# Mutating an antibody Fv against a copper chaperone

The starting design is an antibody Fv that sits on the helices and neighboring loops of a copper chaperone from the Terrabacteria group. Every structure and binding outcome here comes from computation, and none has been measured.

Target sequence: MIQTTIHIDGMMCGMCEAHINDAIRKAFSVKKVSASHGKGTAVVLSEEPLDESQLKHIIDETGYTFVSAQVGEPRKRFLGLF

Starting design: VH: QVQLVQSGAEVKKPGSSVKVSCKASGGTYISIASSWVRQAPGQGLEWMGWIIPLSGSTNYAQKFQGRVIITADESSNTAYMELNSLKSEDTAVYYCAKLVIGRKRVDGKDKPSPKYIWGQGTMVTVSS VL: DIVLTQTPLSLPVSLGDQASISCRSSQSLLDSDGSNDLHWYLQKPGQSPKLLIYKASNRASGVPDRFSGSGSGTDFTLKISRVEAEDLGVYFCSQIWSTPPWTFGAGTKLELK

Predicted complex (target, then binder):
Amino acid sequence: MIQTTIHIDGMMCGMCEAHINDAIRKAFSVKKVSASHGKGTAVVLSEEPLDESQLKHIIDETGYTFVSAQVGEPRKRFLGLF
Amino acid sequence: QVQLVQSGAEVKKPGSSVKVSCKASGGTYISIASSWVRQAPGQGLEWMGWIIPLSGSTNYAQKFQGRVIITADESSNTAYMELNSLKSEDTAVYYCAKLVIGRKRVDGKDKPSPKYIWGQGTMVTVSS
Amino acid sequence: DIVLTQTPLSLPVSLGDQASISCRSSQSLLDSDGSNDLHWYLQKPGQSPKLLIYKASNRASGVPDRFSGSGSGTDFTLKISRVEAEDLGVYFCSQIWSTPPWTFGAGTKLELK
């Protein structure tokens, strides 16, 4: 399992969050995705690495702006093990 | 400029259904969601629900859950709202509103600016 | 649900008067970027609502500078410095915070004395 934290500019409300989550789910095989407009992030849990080029392309197509992505080990609270 | 044009006024009997269309034309915007809002005569505005056309995901106000169906046809840039089991209290003007995202330059920076664009409204009258 | 409470519900004026309309939110509408997700609409008889002020204080395109919005968090005000005949109608505040429902104030009818 891999956690990718995507920094995104342009999310302003919960509808923007839903839009980003749907775009990521449509483009990639992911286990979990959670966008937050307050944090300006989308956090993705996947079995395979997400290609950063493709991430940028998908996010930019939505009308928001891709800023960066960070790959790391999944945090316990995001895994939903509790 | 993007304009939303809704279908014409309708007169319906109690127990029937109505389907209102909302077509976007002119200009280019990135569409996030399409919402429906109604206004009974002399009353305030009441949100009914939305659709996110990219996925077809819907969210309905609890009051309308089970009676409203919101759909979208991306190929024609048209959203639809169907309200079933009509009652006299459903007499209202029905508005569509499309949430779009644009950009605004503020202090030398591009800032996202979500806003709704409204249709002209569709009068639906439910009477015997 | 976020409840928006407008006062007054009816505001009789003479042309040239100042007008002030209040909107109070049951929850803070202050976003993490410092903006407020509170908007003002004018609805004239037989017309759809038209945006006047977005994000509490920003005038929409074509809106005269006699309209101004202010406030933050839970308390917001729309002011008209000199009421003109074209300003008559019903004013709504609205919010679309993070998740539905999208909610509206009950409206303030600006009308001649």

Numbering runs sequentially along each chain. Binder residues are labeled VH or VL, and all others belong to the target.

VH Ile32, Ala33, Trp50, Leu99 and Tyr116 surround target Met15. In CDR-H2, VH Ile52 meets Ala18, VH Leu54 lies against Ala23 and Lys26, and VH Ser55 and Ser57 hydrogen-bond to Asp22. CDR-H3 extends to Gly10, Met12, Tyr64 and Thr65. Each new design is built from the current lead, initially this one, and compared with it.

## VH Ile30Ser

What happens when VH Ile30 becomes serine?

Computed binding stays about level, and the mutation is not kept. Isoleucine rests against target Thr62, while the smaller serine only grazes Glu61 and Thr62. VL Trp97 gains contact with Met12. The isoleucine contact appears dispensable, or at least replaceable.

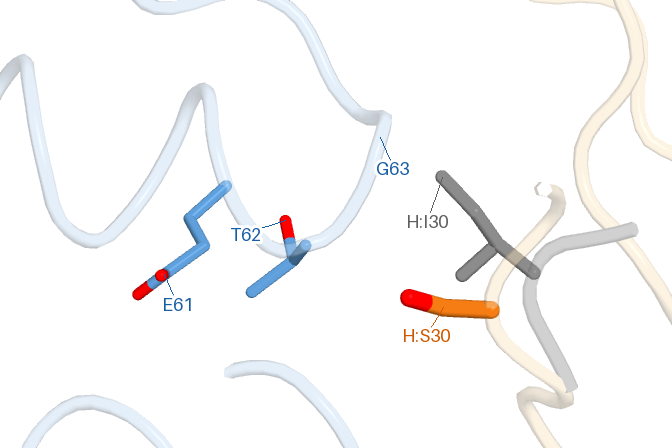
VH Ile30Ser near target Glu61, Thr62 and Gly63, with the old side chain gray, the new one orange and target residues blue. Dashes in these pictures mark polar contacts in a single prediction; a bond that most other predictions lack is treated as absent in the text.

## VH Pro112Met

How does methionine compare with proline at VH 112?

It underperforms in silico. Proline sits against target Gly10, and with methionine the complex cannot be placed reliably. A compact ring may suit the close approach to glycine, or its rigidity may help shape CDR-H3.

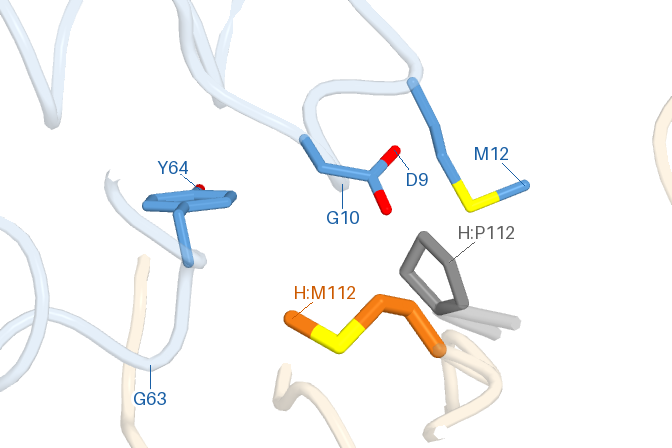
VH Pro112Met with target Asp9, Gly10, Met12, Gly63 and Tyr64.

## VH Leu54Phe + VH Arg103Ile + VL Ser98Asp

What do these three mutations do together?

They are predicted to diminish binding, and the pose becomes uncertain. Phenylalanine adds bulk where VH Leu54 meets target Ala23 and Lys26. Isoleucine cannot supply the side-chain hydrogen bonding available to VH Arg103 at Thr65, and aspartate puts a charge where VL Ser98 brushes Gly14 and His37. No single mutation can be blamed.

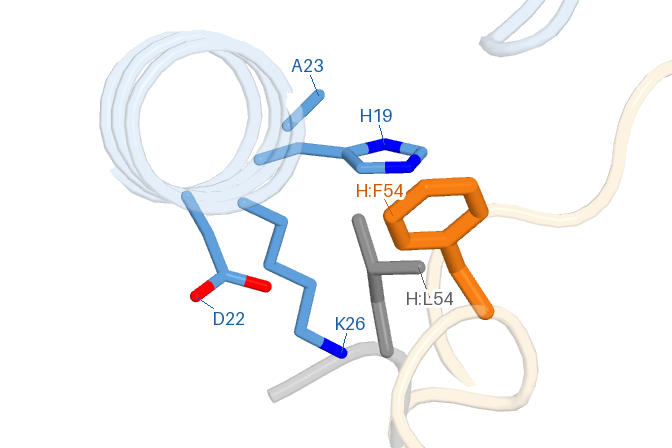
VH Leu54Phe with target His19, Asp22, Ala23 and Lys26.

## VH Leu99Val

Does it matter whether VH 99 is leucine or valine?

Valine is disfavored by the calculation, which finds no dependable binding mode. Leucine contacts target Met15. Valine is also nonpolar, but it is shorter and branches nearer the backbone, so it may leave the methionine poorly enclosed.

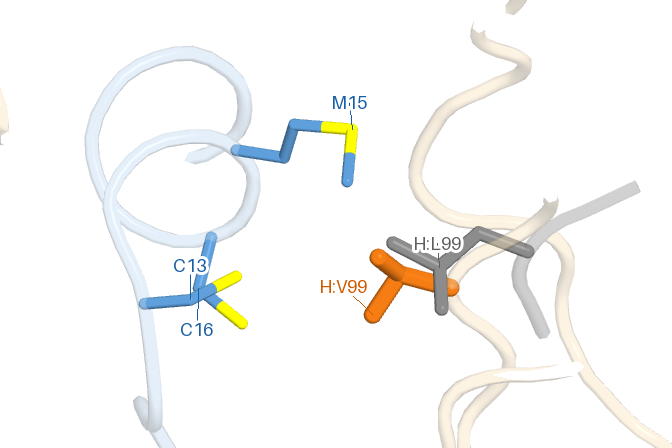
VH Leu99Val with target Cys13, Met15 and Cys16.

## VH Ser55Arg + VH Leu99Glu + VH Arg103Lys

How does this set of charged side chains fare?

Computed binding goes down, with no trustworthy pose to inspect. Arginine replaces the small serine bonded to target Asp22, glutamate brings charge beside nonpolar Met15, and lysine alters the group that reaches Thr65. Losing VH Leu99 is a plausible cause, given the valine result, but the effects cannot be separated.

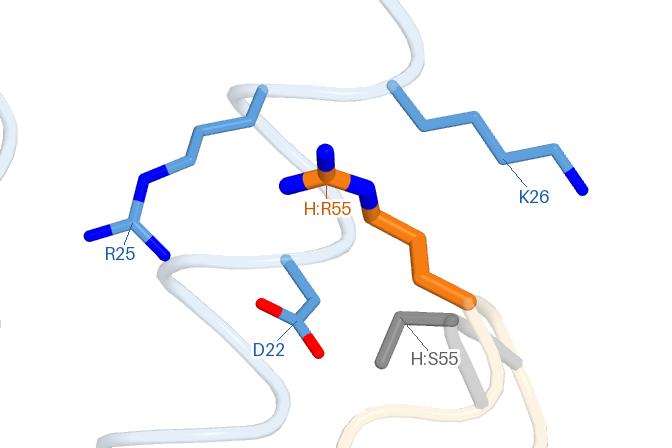
VH Ser55Arg with target Asp22, Arg25 and Lys26.

## VH Ser55Tyr

What is the effect of tyrosine at VH 55?

It is expected to reduce affinity, and the placement of the Fv is unresolved. Serine both touches and hydrogen-bonds to target Asp22. Tyrosine retains a hydroxyl but holds it beyond a large ring. Both designs with a bulky residue here lose ground, suggesting limited room.

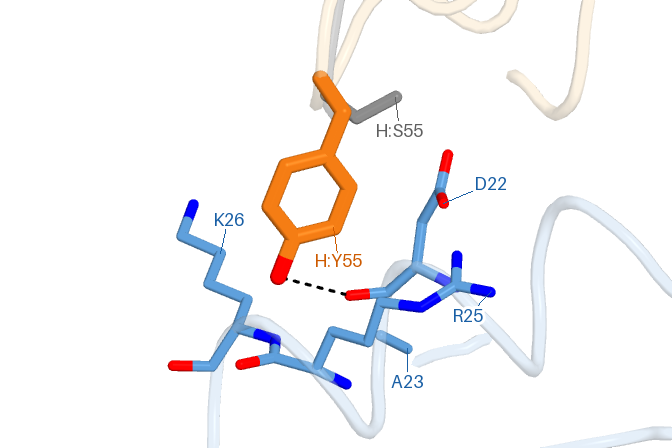
VH Ser55Tyr with target Asp22, Ala23, Arg25 and Lys26.

## VH Ser57Tyr + VH Tyr116Phe + VL Ile96Phe

What follows from these aromatic substitutions?

The design underperforms in silico and yields no reliable complex. Originally, VH Ser57 bonds to target Asp22, VH Tyr116 contacts Met15, and VL Ile96 skims Cys13 and Met15. The added rings might crowd the interface, or the lost VH Tyr116 hydroxyl might matter. The cause remains open.

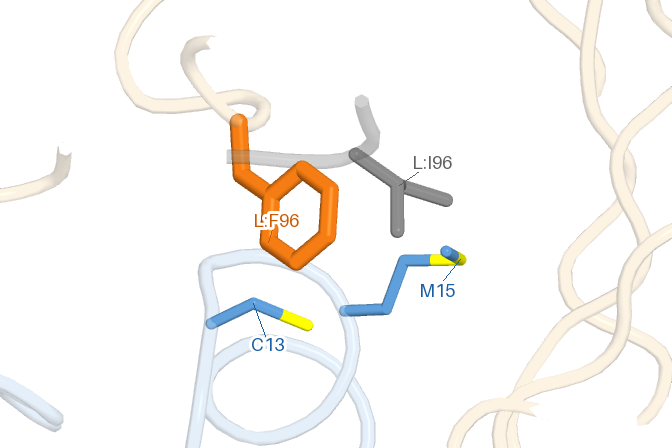
VL Ile96Phe with target Cys13 and Met15.

## VH Pro114Leu

How does leucine perform in place of VH Pro114?

Computed binding goes up, and this design becomes the current lead. Both residues contact target Met12, but leucine may fit the methionine better or let the loop relax. VH Arg103 gains a hydrogen bond to the Tyr64 backbone, VL Lys55 gains one to the Met12 backbone, and VL Asp31 meets His37. VH Ser57 loses its bond to Asp22.

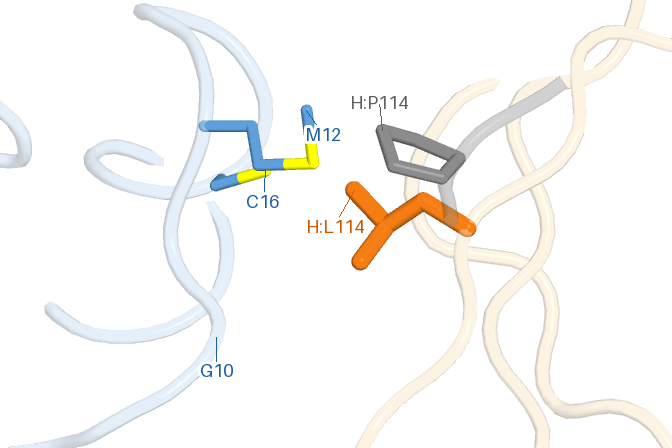
VH Pro114Leu with target Gly10, Met12 and Cys16.

## VH Ser57Arg

What does arginine do at VH 57?

It is predicted to boost binding greatly, and the design takes over as the current lead. Serine now makes only glancing contact with target Asp22, whereas the long, positive arginine forms a salt bridge with it. That pairing apparently outweighs the nearby like charge of Arg25. It comes alongside lost contacts from VH Ala33 and Tyr116 to Met15, and from VH Leu54 to Asp22.

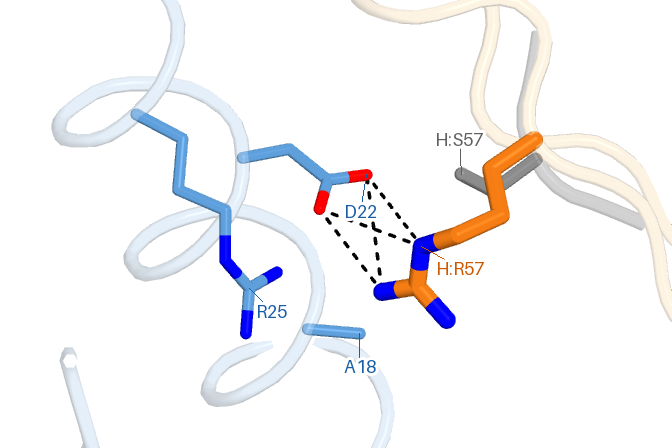
VH Ser57Arg with target Ala18, Asp22 and Arg25.

## VL Ile96Asp

What if VL Ile96 becomes aspartate?

Predicted affinity hardly moves, so the current lead stands. Isoleucine lightly touches target Met15, and aspartate just reaches Cys13 and Gly14. VH Ala33 and Tyr116 return to Met15 and VL Asp31 meets Gly38, while VH Leu114 loses Cys16. This marginal position seems to tolerate a charge.

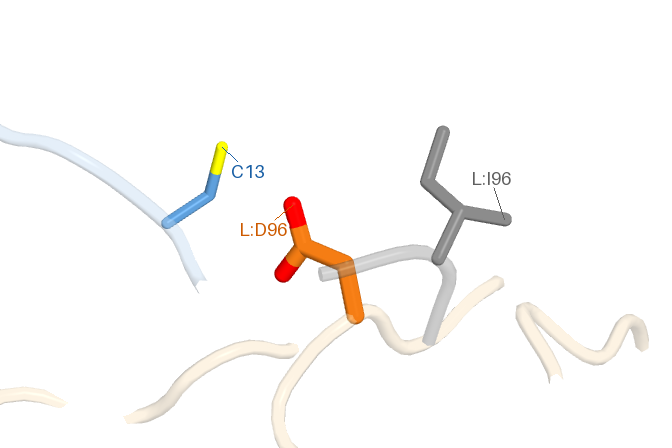
VL Ile96Asp with target Cys13, showing the old binder laid onto the new pose.

## VH Ile32Leu

Are isoleucine and leucine interchangeable at VH 32?

No: computed binding goes down sharply, and the pose is no longer dependable. Isoleucine lies against target Met15 and His19. Leucine has the same size but branches one carbon farther out, so this site probably demands a particular shape as well as a nonpolar surface.

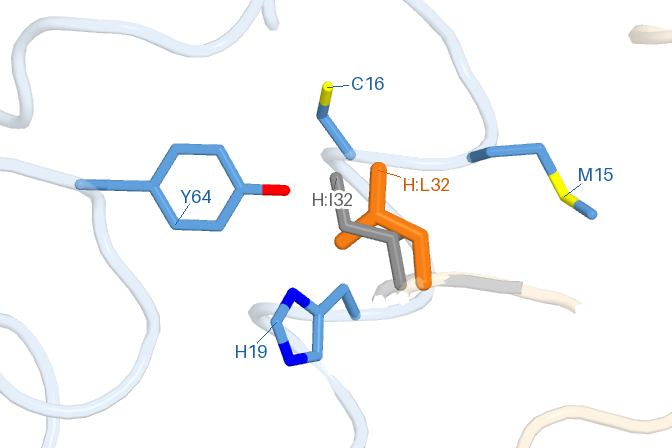
VH Ile32Leu with target Met15, Cys16, His19 and Tyr64.

## VH Ile101Val

What comes of shortening VH Ile101 to valine?

The mutation is expected to reduce affinity. Isoleucine spans target Gly63 and Tyr64, while valine retains only Gly63. The extra carbon likely provides the reach needed for the tyrosine.

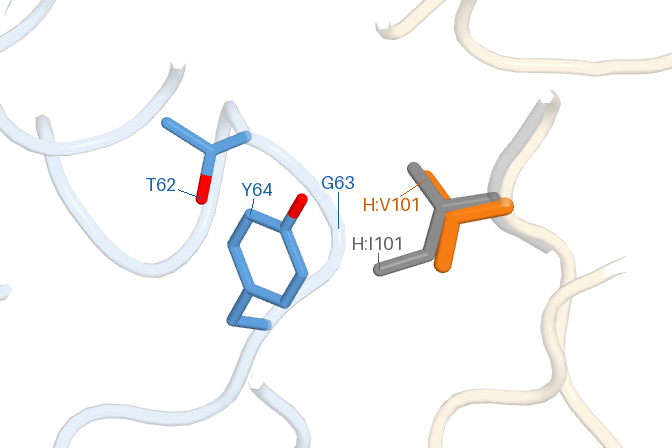
VH Ile101Val with target Thr62, Gly63 and Tyr64.

## VH Ile30Lys + VL Asp33Lys + VL Lys55Arg

How do these basic residues affect the design?

It performs about as well as the current lead in silico and is not carried forward. VH Lys30 trades target Thr62 for contact with Glu61 and a hydrogen bond to its backbone. At VL 33, a faint contact moves from His37 and Gly38 to Asp9. VL Arg55 keeps the Met12 backbone bond and adds packing there.

Elsewhere, VL Ser32 bonds to the Gly38 backbone and VH Ala33 regains Met15, but VH Leu114 loses Cys16 and VL Asp31 loses its bond to His37. Gains and losses may cancel.

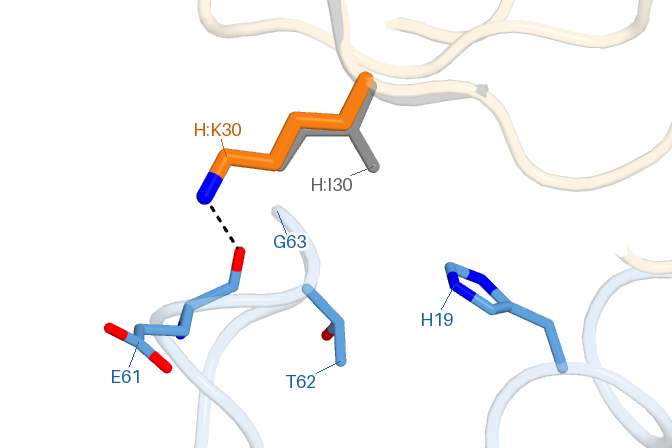
VH Ile30Lys with target His19, Glu61, Thr62 and Gly63.

## VH Asp110Glu + VL Asp37Leu + VL Pro100Glu

What is the result of changing these three loop residues?

The combination is favored by the calculation and becomes the current lead. None of these positions touches the target consistently, before or after. VL Thr99 gains contact with target Met15, while VL Lys55 loses its Met12 backbone bond. The contacts do not clearly explain the gain. An effect on loop shape is possible, but no one mutation can take the credit.

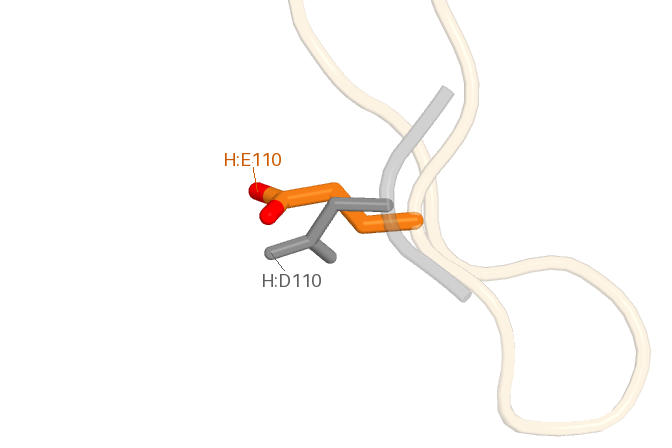
VH Asp110Glu, with no target residue close enough to be drawn.

## VH Leu114Arg

How does arginine compare with leucine at VH 114?

It is predicted to diminish binding severely. Leucine contacts target Met12 and Cys16. Arginine keeps Met12 and hydrogen-bonds to the Gly10 backbone, but gives up Cys16. Other designs lose that cysteine contact with little effect, so placing a charge in this nonpolar patch is the likelier problem.

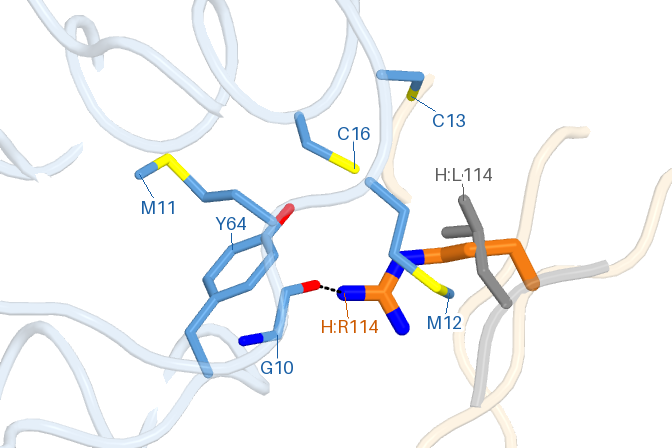
VH Leu114Arg with target Gly10, Met11, Met12, Cys13, Cys16 and Tyr64.

## VH Ser31Asn + VH Arg105Lys + VH Tyr116Glu

What do these heavy-chain mutations bring?

Computed binding goes down, and the current lead is retained. VH 31 only brushes target His19 as either residue, and VH 105 and 116 have no persistent target contact. The pose nevertheless shifts: VH Ile32 loses Met15 and His19, and VH Ile30 loses Thr62. New contacts from VH Ala33 to Met15, VH Ile52 to His19 and VH Ile101 to Gly10 apparently fail to compensate. Which mutation drives the shift is unknown.

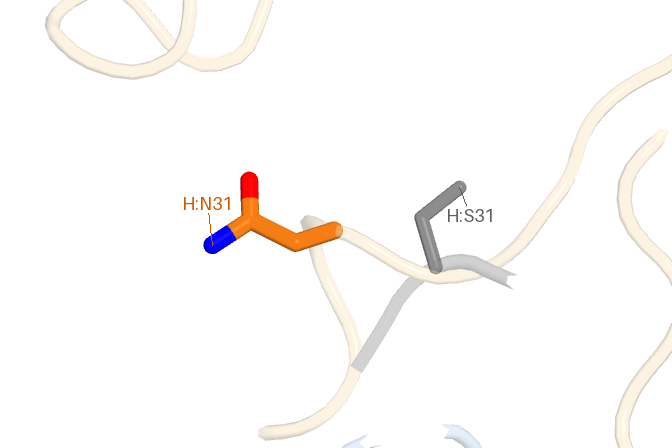
VH Ser31Asn with the old binder laid onto the new pose and no target residue close enough to be drawn.

## The final design

The best design carries VH Ser57Arg + VH Asp110Glu + VH Pro114Leu + VL Asp37Leu + VL Pro100Glu. It far outperforms the starting design in silico, and its interface is predicted with confidence.

Final sequence: VH: QVQLVQSGAEVKKPGSSVKVSCKASGGTYISIASSWVRQAPGQGLEWMGWIIPLSGRTNYAQKFQGRVIITADESSNTAYMELNSLKSEDTAVYYCAKLVIGRKRVDGKEKPSLKYIWGQGTMVTVSS VL: DIVLTQTPLSLPVSLGDQASISCRSSQSLLDSDGSNLLHWYLQKPGQSPKLLIYKASNRASGVPDRFSGSGSGTDFTLKISRVEAEDLGVYFCSQIWSTEPWTFGAGTKLELK

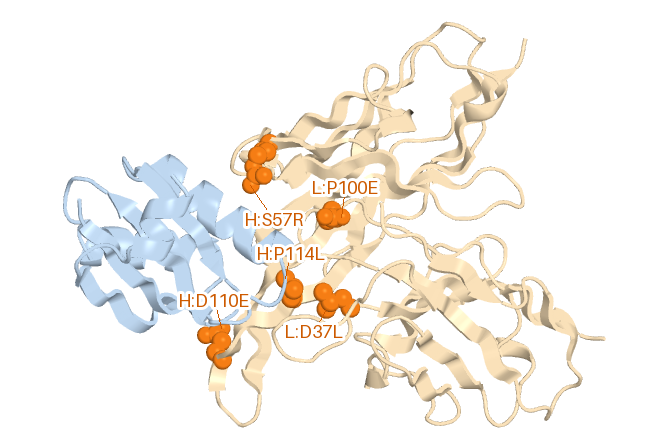
The whole final complex, with the target pale blue, the binder pale orange and side chains that differ from the start as orange spheres.

## What does this target want from a binder?

The predictions favor a closely fitted nonpolar surface around target Met15, supplied by VH Ile32, Trp50, Ile52 and Leu99, with VL Thr99 alongside. They prefer isoleucine at VH 32, leucine at VH 99, leucine at VH 114 against Met12 and Cys16, isoleucine at VH 101 to reach Tyr64, and proline at VH 112 beside Gly10.

At target Asp22, they favor a small hydrogen-bonding serine at VH 55 and a salt-bridging arginine at VH 57. VH Leu54 against the helix, VH Arg103 at Tyr64 and Thr65, and VL Asp31 at His37 complete the modelled interface, though none is tested alone. VH 30 and VL 96 appear more permissive.

The calculations argue against bulk at VH 55, positive charge at VH 114, and shortening or rebranching the fitted aliphatic side chains. An added hydrogen bond does not ensure better predicted binding, and even mutations away from direct contacts can shift the modelled pose.